# Reading nanobody mutations against a DUF397 protein

The target is a DUF397 domain-containing protein, or possibly one domain of it.

Target sequence: MTELYELSLATVVFSKACGGNTHPDGEACVTLARIGPDAWALGDTKRPGAEPLRFTTAELDAAGIDPGRFGLSA

Starting nanobody (VHH): QVQLQESGGGLVQAGGSLRLSCKASGIISSIFLTTWYRQAPGKERELVALIFSDGSTHTVDSVKGRFTISRDNVQNTVYLEMNNLKPEDTAVYYCNALTVSPLRMYWGQGTQVTVSS

A model of the two together, with the target as the first chain:
Amino acid sequence: MTELYELSLATVVFSKACGGNTHPDGEACVTLARIGPDAWALGDTKRPGAEPLRFTTAELDAAGIDPGRFGLSA
Amino acid sequence: QVQLQESGGGLVQAGGSLRLSCKASGIISSIFLTTWYRQAPGKERELVALIFSDGSTHTVDSVKGRFTISRDNVQNTVYLEMNNLKPEDTAVYYCNALTVSPLRMYWGQGTQVTVSS
């Protein structure tokens, strides 16, 4: 049974990384939170209520997503 | 830089089937993950199923065995095949793409699915 999507988000705080992008239409920023020792949740500032995507650390690394961009440590 | 267009929604009786399509255009080579969400009235957008660029998939337990996500790389289209539909599946279904260069999420405008008893 994969535990990734069973982890609680109740106390999780998301950090955003806007990449320095500014657009006339408004900036889409991705948000990231650590939700466990090897588990992460990814959200979107344009839809903050939408259910976050979840990644293992290995999946995050494979996507080239660096937690340091969000002020987080791996 | 990525545009998503959902289609295939409609009104169907309980027990019926629909196939939703999410056609991607623009700089689609950077898409790492495509996800179907749904939003029932008064609720937030919830995850339904997702497919990674390597073809691996995840489907939430509430629709497992009834919904299947797949991708056609020639048409740049991700499908959600929905079988044995129930009234509780009534929602606007949204397609989401996560790109990794740049790191962004894109949303389509949604397609309405209404399941009558």
């Amino acid at each position: 049974m994969t535990e990734l999507y069973e982890l609680s988000l109740a106390t999780v705080v998301f950090s955003k990384a806007c990449g320095g992008n500014t657009h006339p239409d408004g900036e889409a920023c991705v948000t990231l939170a650590r939700i466990g020792p090897d588990a992460w949740a990814l959200g979107d500032t344009k839809r903050p209520g939408a259910e976050p995507l979840r990644f293992t650390t290995a999946e995050l690394d494979a996507a080239g997503i660096d937690p340091g961009r969000f002020g987080l440590s791996a | 830089q990525v545009q998503l267009q959902e289609s295939g929604g409609g009104l169907v009786q309980a027990g019926g089937s629909l196939r939703l399509s999410c056609k991607a255009s623009g700089i689609i080579s950077s898409i790492f993950l495509t996800t179907w969400y749904r939003q029932a009235p008064g609720k937030e957008r919830e995850l339904v199923a997702l497919i990674f660029s390597d073809g691996s998939t995840h489907t939430v337990d509430s629709v497992k065995g009834r919904f299947t996500i797949s991708r056609d790389n020639v048409q740049n289209t991700v499908y959600l095949e929905m079988n044995n539909l129930k009234p509780e599946d009534t929602a606007v279904y949204y397609c989401n793409a996560l790109t990794v260069s740049p790191l962004r999420m894109y949303w389509g405008q949604g397609t309405q699915v209404t399941v009558s008893s």

The target's site spans strands (V30, L42 to D44, L53 to F55), helices (Y5, E59, A63, F70) and neighbouring loops. Numbering runs sequentially along each chain, without an antibody scheme.

Nothing here is measured: all structures and binding effects come from a model. Each mutant is built on and compared with the template, the best nanobody so far.

## L50Y and L103W

What do aromatics do at these CDR2 and CDR3 positions?

Prediction: Binding is much weaker, with no reliable pose. Binder L50 only grazes the target, but L103 rests against target V30, I65, R69 and F70, where tryptophan may be too bulky.

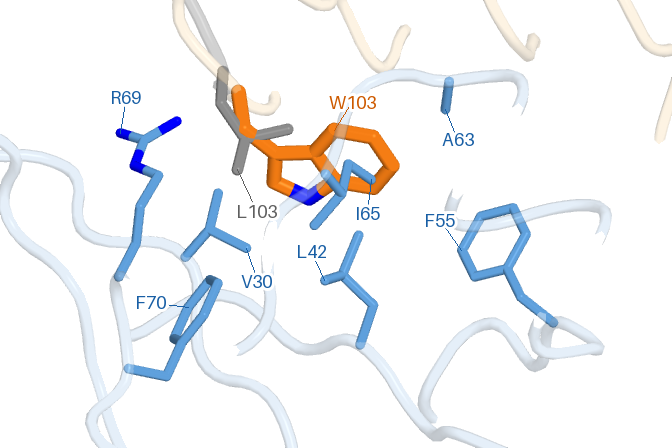
L103W overlaid on the template's pose near target V30, I65 and F70, with the old side chain gray, the new orange and target residues blue. Each close-up shows one of several predicted models, with close polar atoms joined by dashes; the text counts only contacts that most of the models share.

## L33N, L50I and L98F

What follows from replacing these leucines, one in each CDR?

Prediction: The mutant is far less likely to bind, and its placement is uncertain. Binder L33 covers target L53 and F55, while L98 meets target L42 and F55. Polar asparagine may suit this greasy surface poorly, and phenylalanine may crowd it.

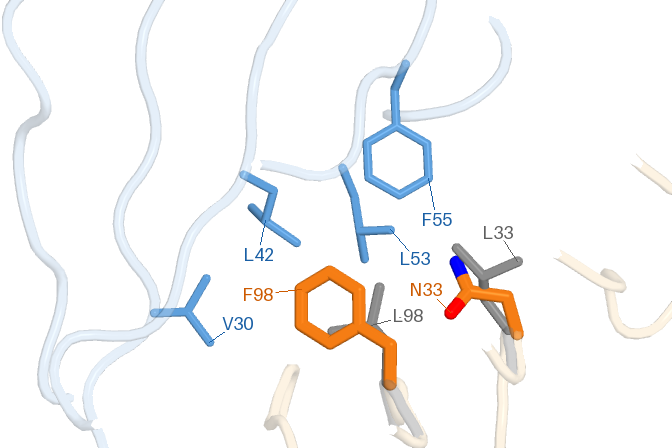
L98F and L33N overlaid on the template's pose near target L42, L53 and F55.

## F52K and M105F

How does the binder fare with lysine in CDR2 and phenylalanine in CDR3?

Prediction: It binds more tightly in the model and becomes the template. Binder position 52 trades packing against target F55 for a salt bridge to target E59. F105 keeps methionine's contacts with target L42, G43, D44 and L53 and also reaches V30. Either mutation could supply the gain.

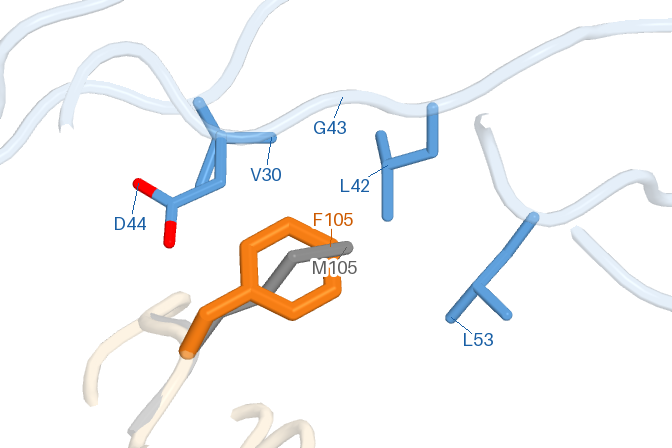
M105F beside target V30, L42, G43, D44 and L53.

## I28T, K52F and F105M

What if both positions revert while CDR1 takes a threonine?

Prediction: Binding is much weaker. The bridge to target E59 and the contact with target V30 disappear, although M105's backbone hydrogen-bonds to target K46. Binder position 28 has no lasting contact either way, so its share is unexplained.

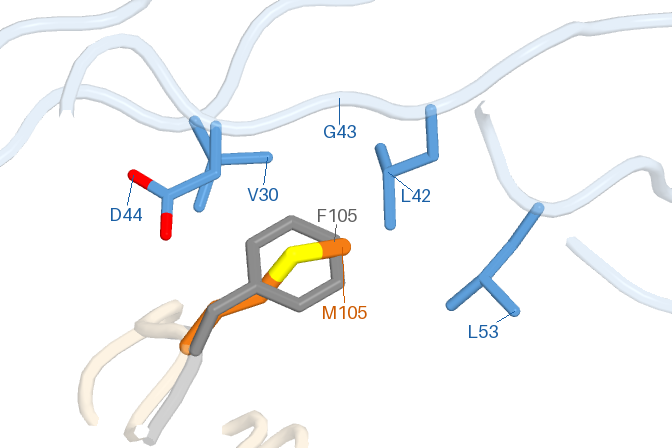
F105M beside target V30, L42 and L53.

## H58P and F105I

What comes of proline in CDR2 and isoleucine in CDR3?

Prediction: The pair destabilizes the modelled complex. Proline loses histidine's contact with target Y5. I105 keeps target V30 and D44 but leaves L42, G43 and L53. Binder L47 picks up that L53, apparently without making up the difference.

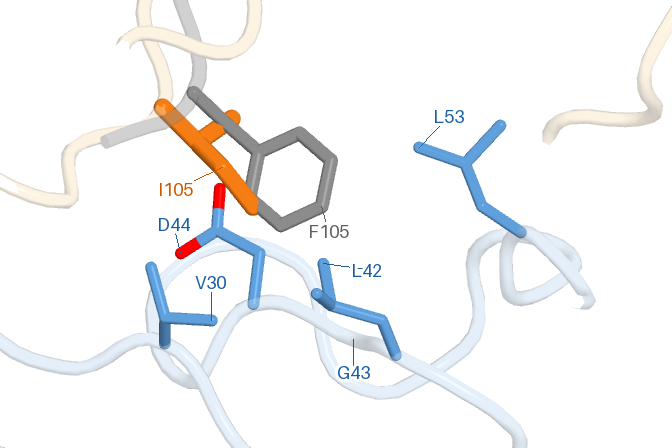
F105I beside target V30, L42, D44 and L53.

## L103E and F105Y

How does CDR3 respond to a carboxylate and a hydroxyl?

Prediction: The mutant is much less likely to bind, with no dependable pose. Glutamate could pair with target R69, but leucine's other partners, target V30, I65 and F70, are nonpolar. Burying charge there is probably costly, as may be burying the hydroxyl.

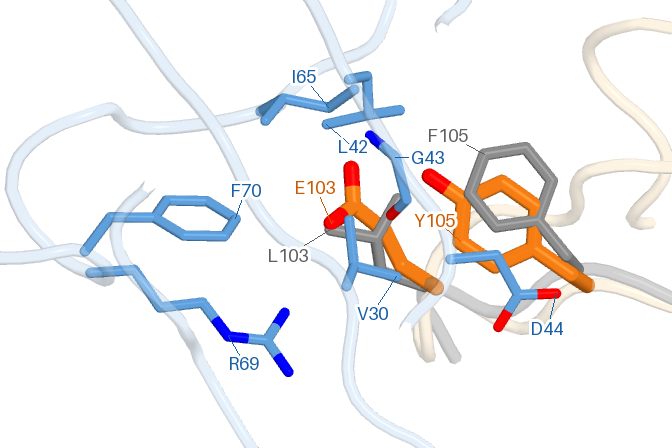
F105Y and L103E overlaid on the template's pose near target V30, L42, I65 and F70.

## L98I, R104S and F105L

What happens when CDR3 takes isoleucine, serine and leucine?

Prediction: Binding is far weaker, and the pose is unresolved. Binder L98 contacts target L42, R104 brushes target A28 and V30, and F105 spans the target's strands. The replacements may leave gaps, suggesting that shape matters alongside hydrophobicity.

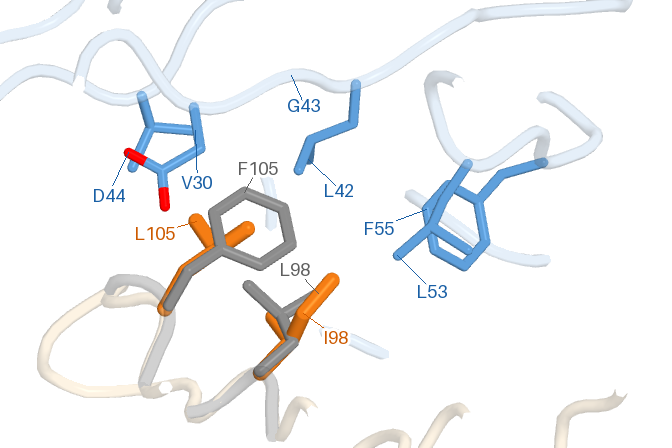
F105L and L98I near target V30, L42 and L53.

## T35W and H58I

What is the effect of tryptophan in CDR1 and isoleucine in CDR2?

Prediction: The modelled complex is greatly destabilized, with no trustworthy pose. Small binder T35 sits against target L53, perhaps leaving no room for tryptophan. Isoleucine also removes the ring that meets target Y5.

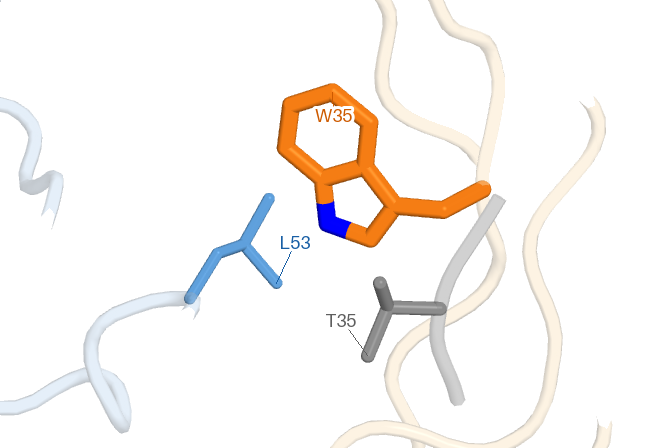
T35W beside target L53.

## F32L, L33V and S101R

What do smaller CDR1 side chains and a CDR3 arginine do?

Prediction: Binding is stronger, and this mutant becomes the template. Binder L32 retains target F55 and A63, V33 retains target L53 and F55, and R101 grazes target A63, which serine does not steadily reach. Binder L98 gains target L53 and F55, so trimming CDR1 may let CDR3 settle closer.

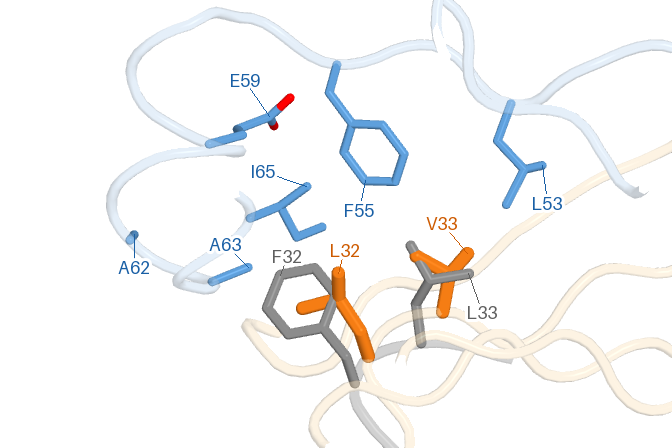
F32L and L33V near target L53, F55 and A63.

## L32G, V100I and F105N

How do glycine, isoleucine and asparagine fare at these contact positions?

Prediction: The mutant binds far more weakly in the model, which cannot place it reliably. Glycine removes the side chain touching target F55 and A63, isoleucine adds bulk beside target I65, and asparagine puts an amide on a largely nonpolar patch. Any could contribute.

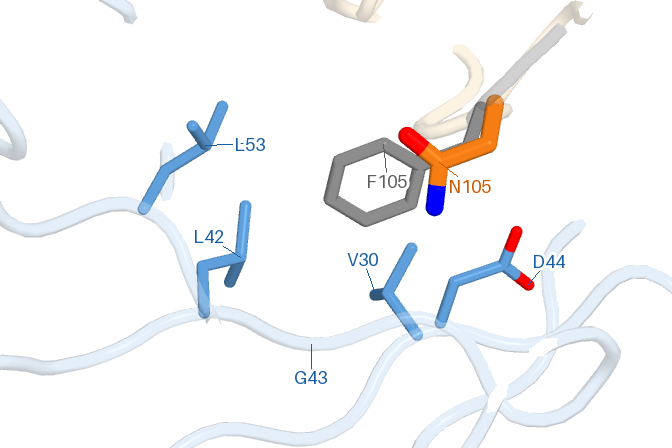
F105N overlaid on the template's pose near target V30, L42 and L53.

## T35I, H58Y and F105N

What if that asparagine comes with larger residues at 35 and 58?

Prediction: Binding is again much weaker, with an uncertain pose. Lost ring packing at binder position 105 is a plausible shared cause, though added bulk beside target L53 and Y5 may also matter.

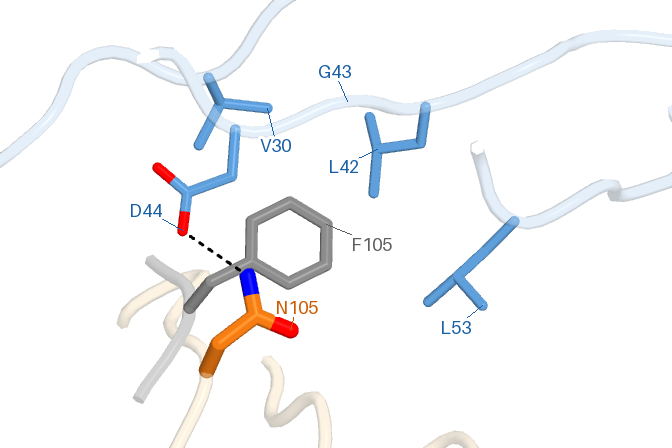
F105N near target V30, L42, G43, D44 and L53.

## R101Y and R104D

What follows from replacing these CDR3 arginines?

Prediction: The mutant is far less likely to bind, and its pose moves. In this template, binder R104 forms a salt bridge with target D25 and lies against target A28. Aspartate keeps neither contact and may be repelled by D25. Binder Y101 merely skims target G64.

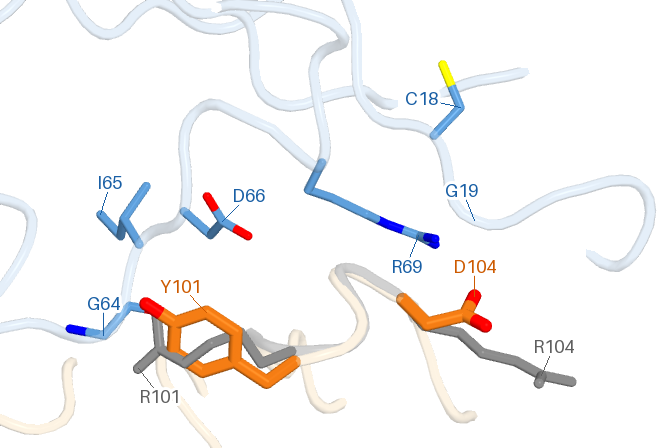
R104D and R101Y near target C18, G19, G64 and I65, with the template overlaid on the new pose.

## R104Y and F105Y

How do adjacent tyrosines behave in CDR3?

Prediction: They sharply destabilize the modelled complex, leaving no credible pose. Binder Y104 lacks the charge to pair with target D25, and Y105 brings a hydroxyl to the strand patch around target L42.

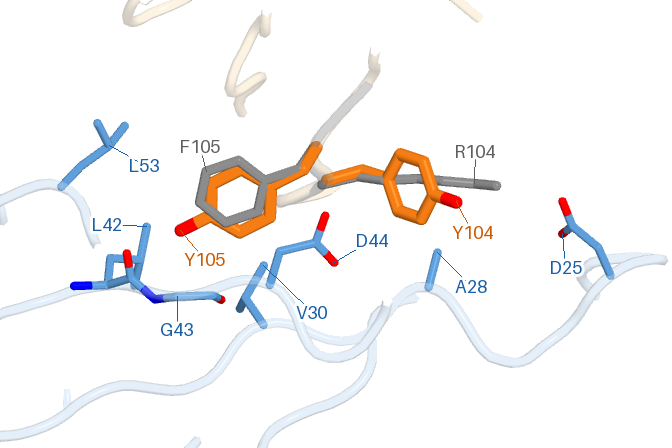
F105Y and R104Y overlaid on the template's pose near target D25, A28, V30 and L42.

## T35F and L98F

What do phenylalanines do in CDR1 and CDR3?

Prediction: Binding is far weaker, and no pose is convincing. Binder T35 and L98 both touch target L53, with L98 also reaching target L42 and F55. The rings may overfill this shared space.

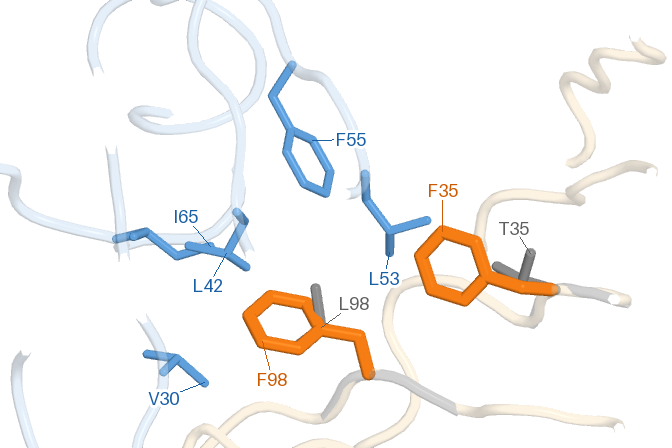
L98F and T35F overlaid on the template's pose near target L42, L53 and F55.

## T35V, R104H and F105Y

What if tyrosine at 105 accompanies valine and histidine?

Prediction: The mutant binds much more weakly in the model. Binder V35 keeps target L53, but H104 loses the bridge to target D25. Y105 hydrogen-bonds to the backbone of target L42 and G43 while losing its packing against L42 and L53. Binder R45 also loses its backbone bond to target E51. The new bonds apparently do not repay these losses.

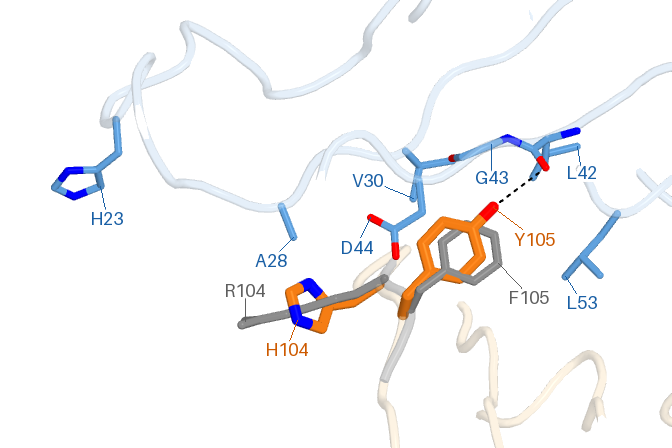
F105Y and R104H near target A28, V30, L42 and G43.

## R101K and F105W

How do lysine and tryptophan compare with arginine and phenylalanine?

Prediction: Binding is much weaker. Binder K101 has no lasting contact, while W105 hydrogen-bonds to the backbone of target G43 but loses target V30. Despite new CDR2 contacts, binder R45 and L47 lose hydrogen bonds to target E51, suggesting that the larger ring unsettles the framework.

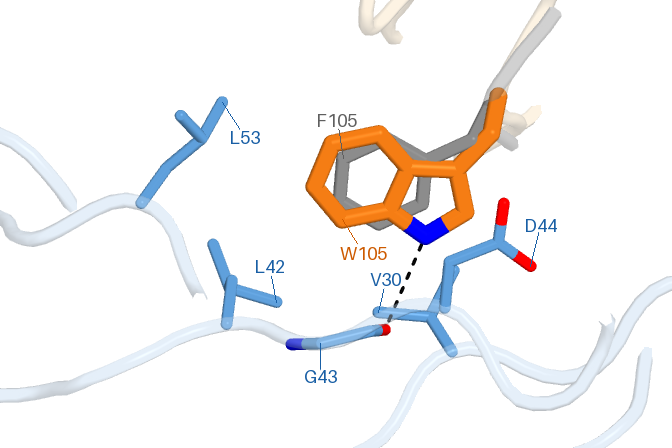
F105W beside target V30, L42, G43 and L53.

## K52R and R101S

What happens with arginine at 52 and serine restored at 101?

Prediction: Binding is essentially unchanged, and the template stays. Binder R52 preserves the bridge to target E59. Losing R101's light touch on target A63 and binder V100's contact with target I65 appears to cost little, unless R52 compensates.

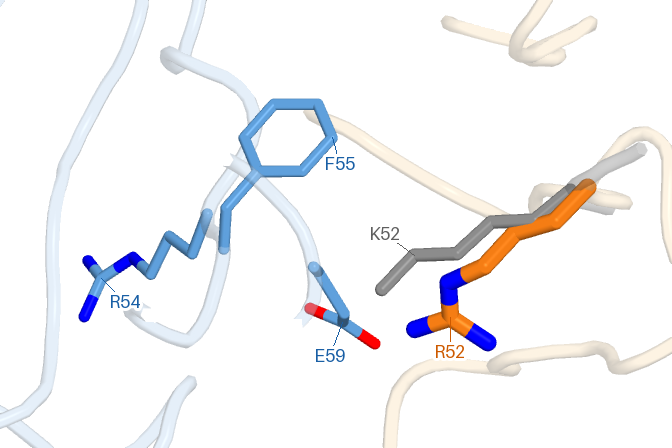
K52R beside target R54, F55 and E59.

## L32R, L50V and L103I

What comes of a CDR1 arginine with valine in CDR2 and isoleucine in CDR3?

Prediction: The mutant is much less likely to bind, and it shifts position. Binder R32 loses target F55, I103 loses target F70, and V50 remains marginal. Binder R45 and L47 also lose their hydrogen bonds to target E51. Poorer nonpolar packing may underlie the shift.

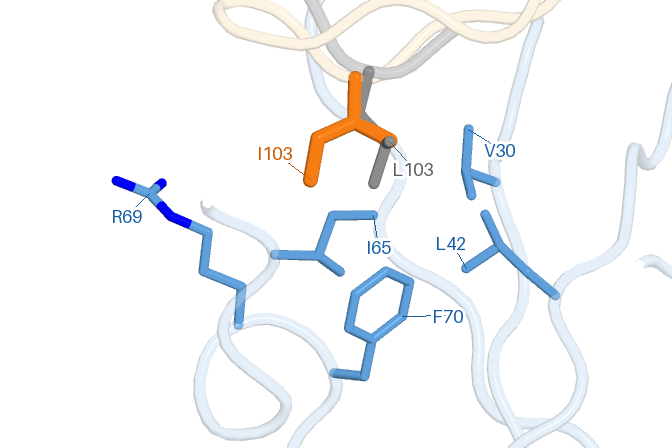
L103I near target V30, I65 and F70.

## What the predictions favor

The best design carries F32L, L33V, F52K, S101R and M105F. Its predicted binding is far stronger than the starting nanobody's, with moderate confidence in the interface.

Final sequence: QVQLQESGGGLVQAGGSLRLSCKASGIISSILVTTWYRQAPGKERELVALIKSDGSTHTVDSVKGRFTISRDNVQNTVYLEMNNLKPEDTAVYYCNALTVRPLRFYWGQGTQVTVSS

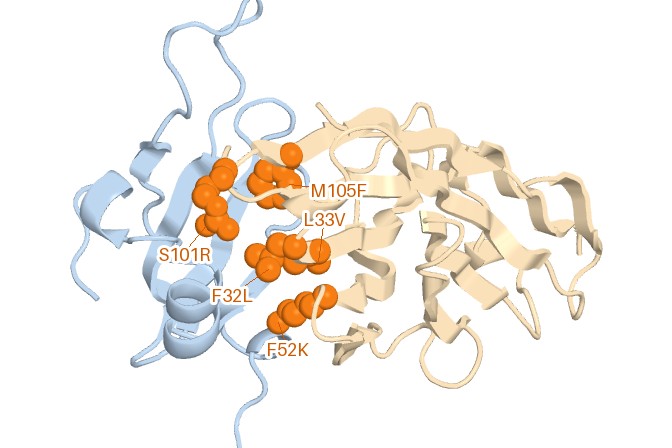
The final complex, with the target pale blue, the binder pale orange and side chains that differ from the start as orange spheres.

Every mutant combines mutations, so individual preferences are inferences. The predictions favor a closely fitted nonpolar core: binder F105 across target V30, L42 and L53, L103 against target I65 and F70, and modestly sized L32, V33, T35 and L98 over target L53 and F55.

Around that core, they favor lysine or arginine at binder position 52 for target E59, and arginine at 104 for target D25. Binder H58 covers target Y5, while framework Y37, R45 and L47 hydrogen-bond to target E51, and W107 to target D44. Binder position 101 seems less important.

The predictions argue against aromatics at binder positions 35 and 98, polar or charged residues in the core, replacing F105 or L103, and gaining hydrogen bonds at the expense of packing.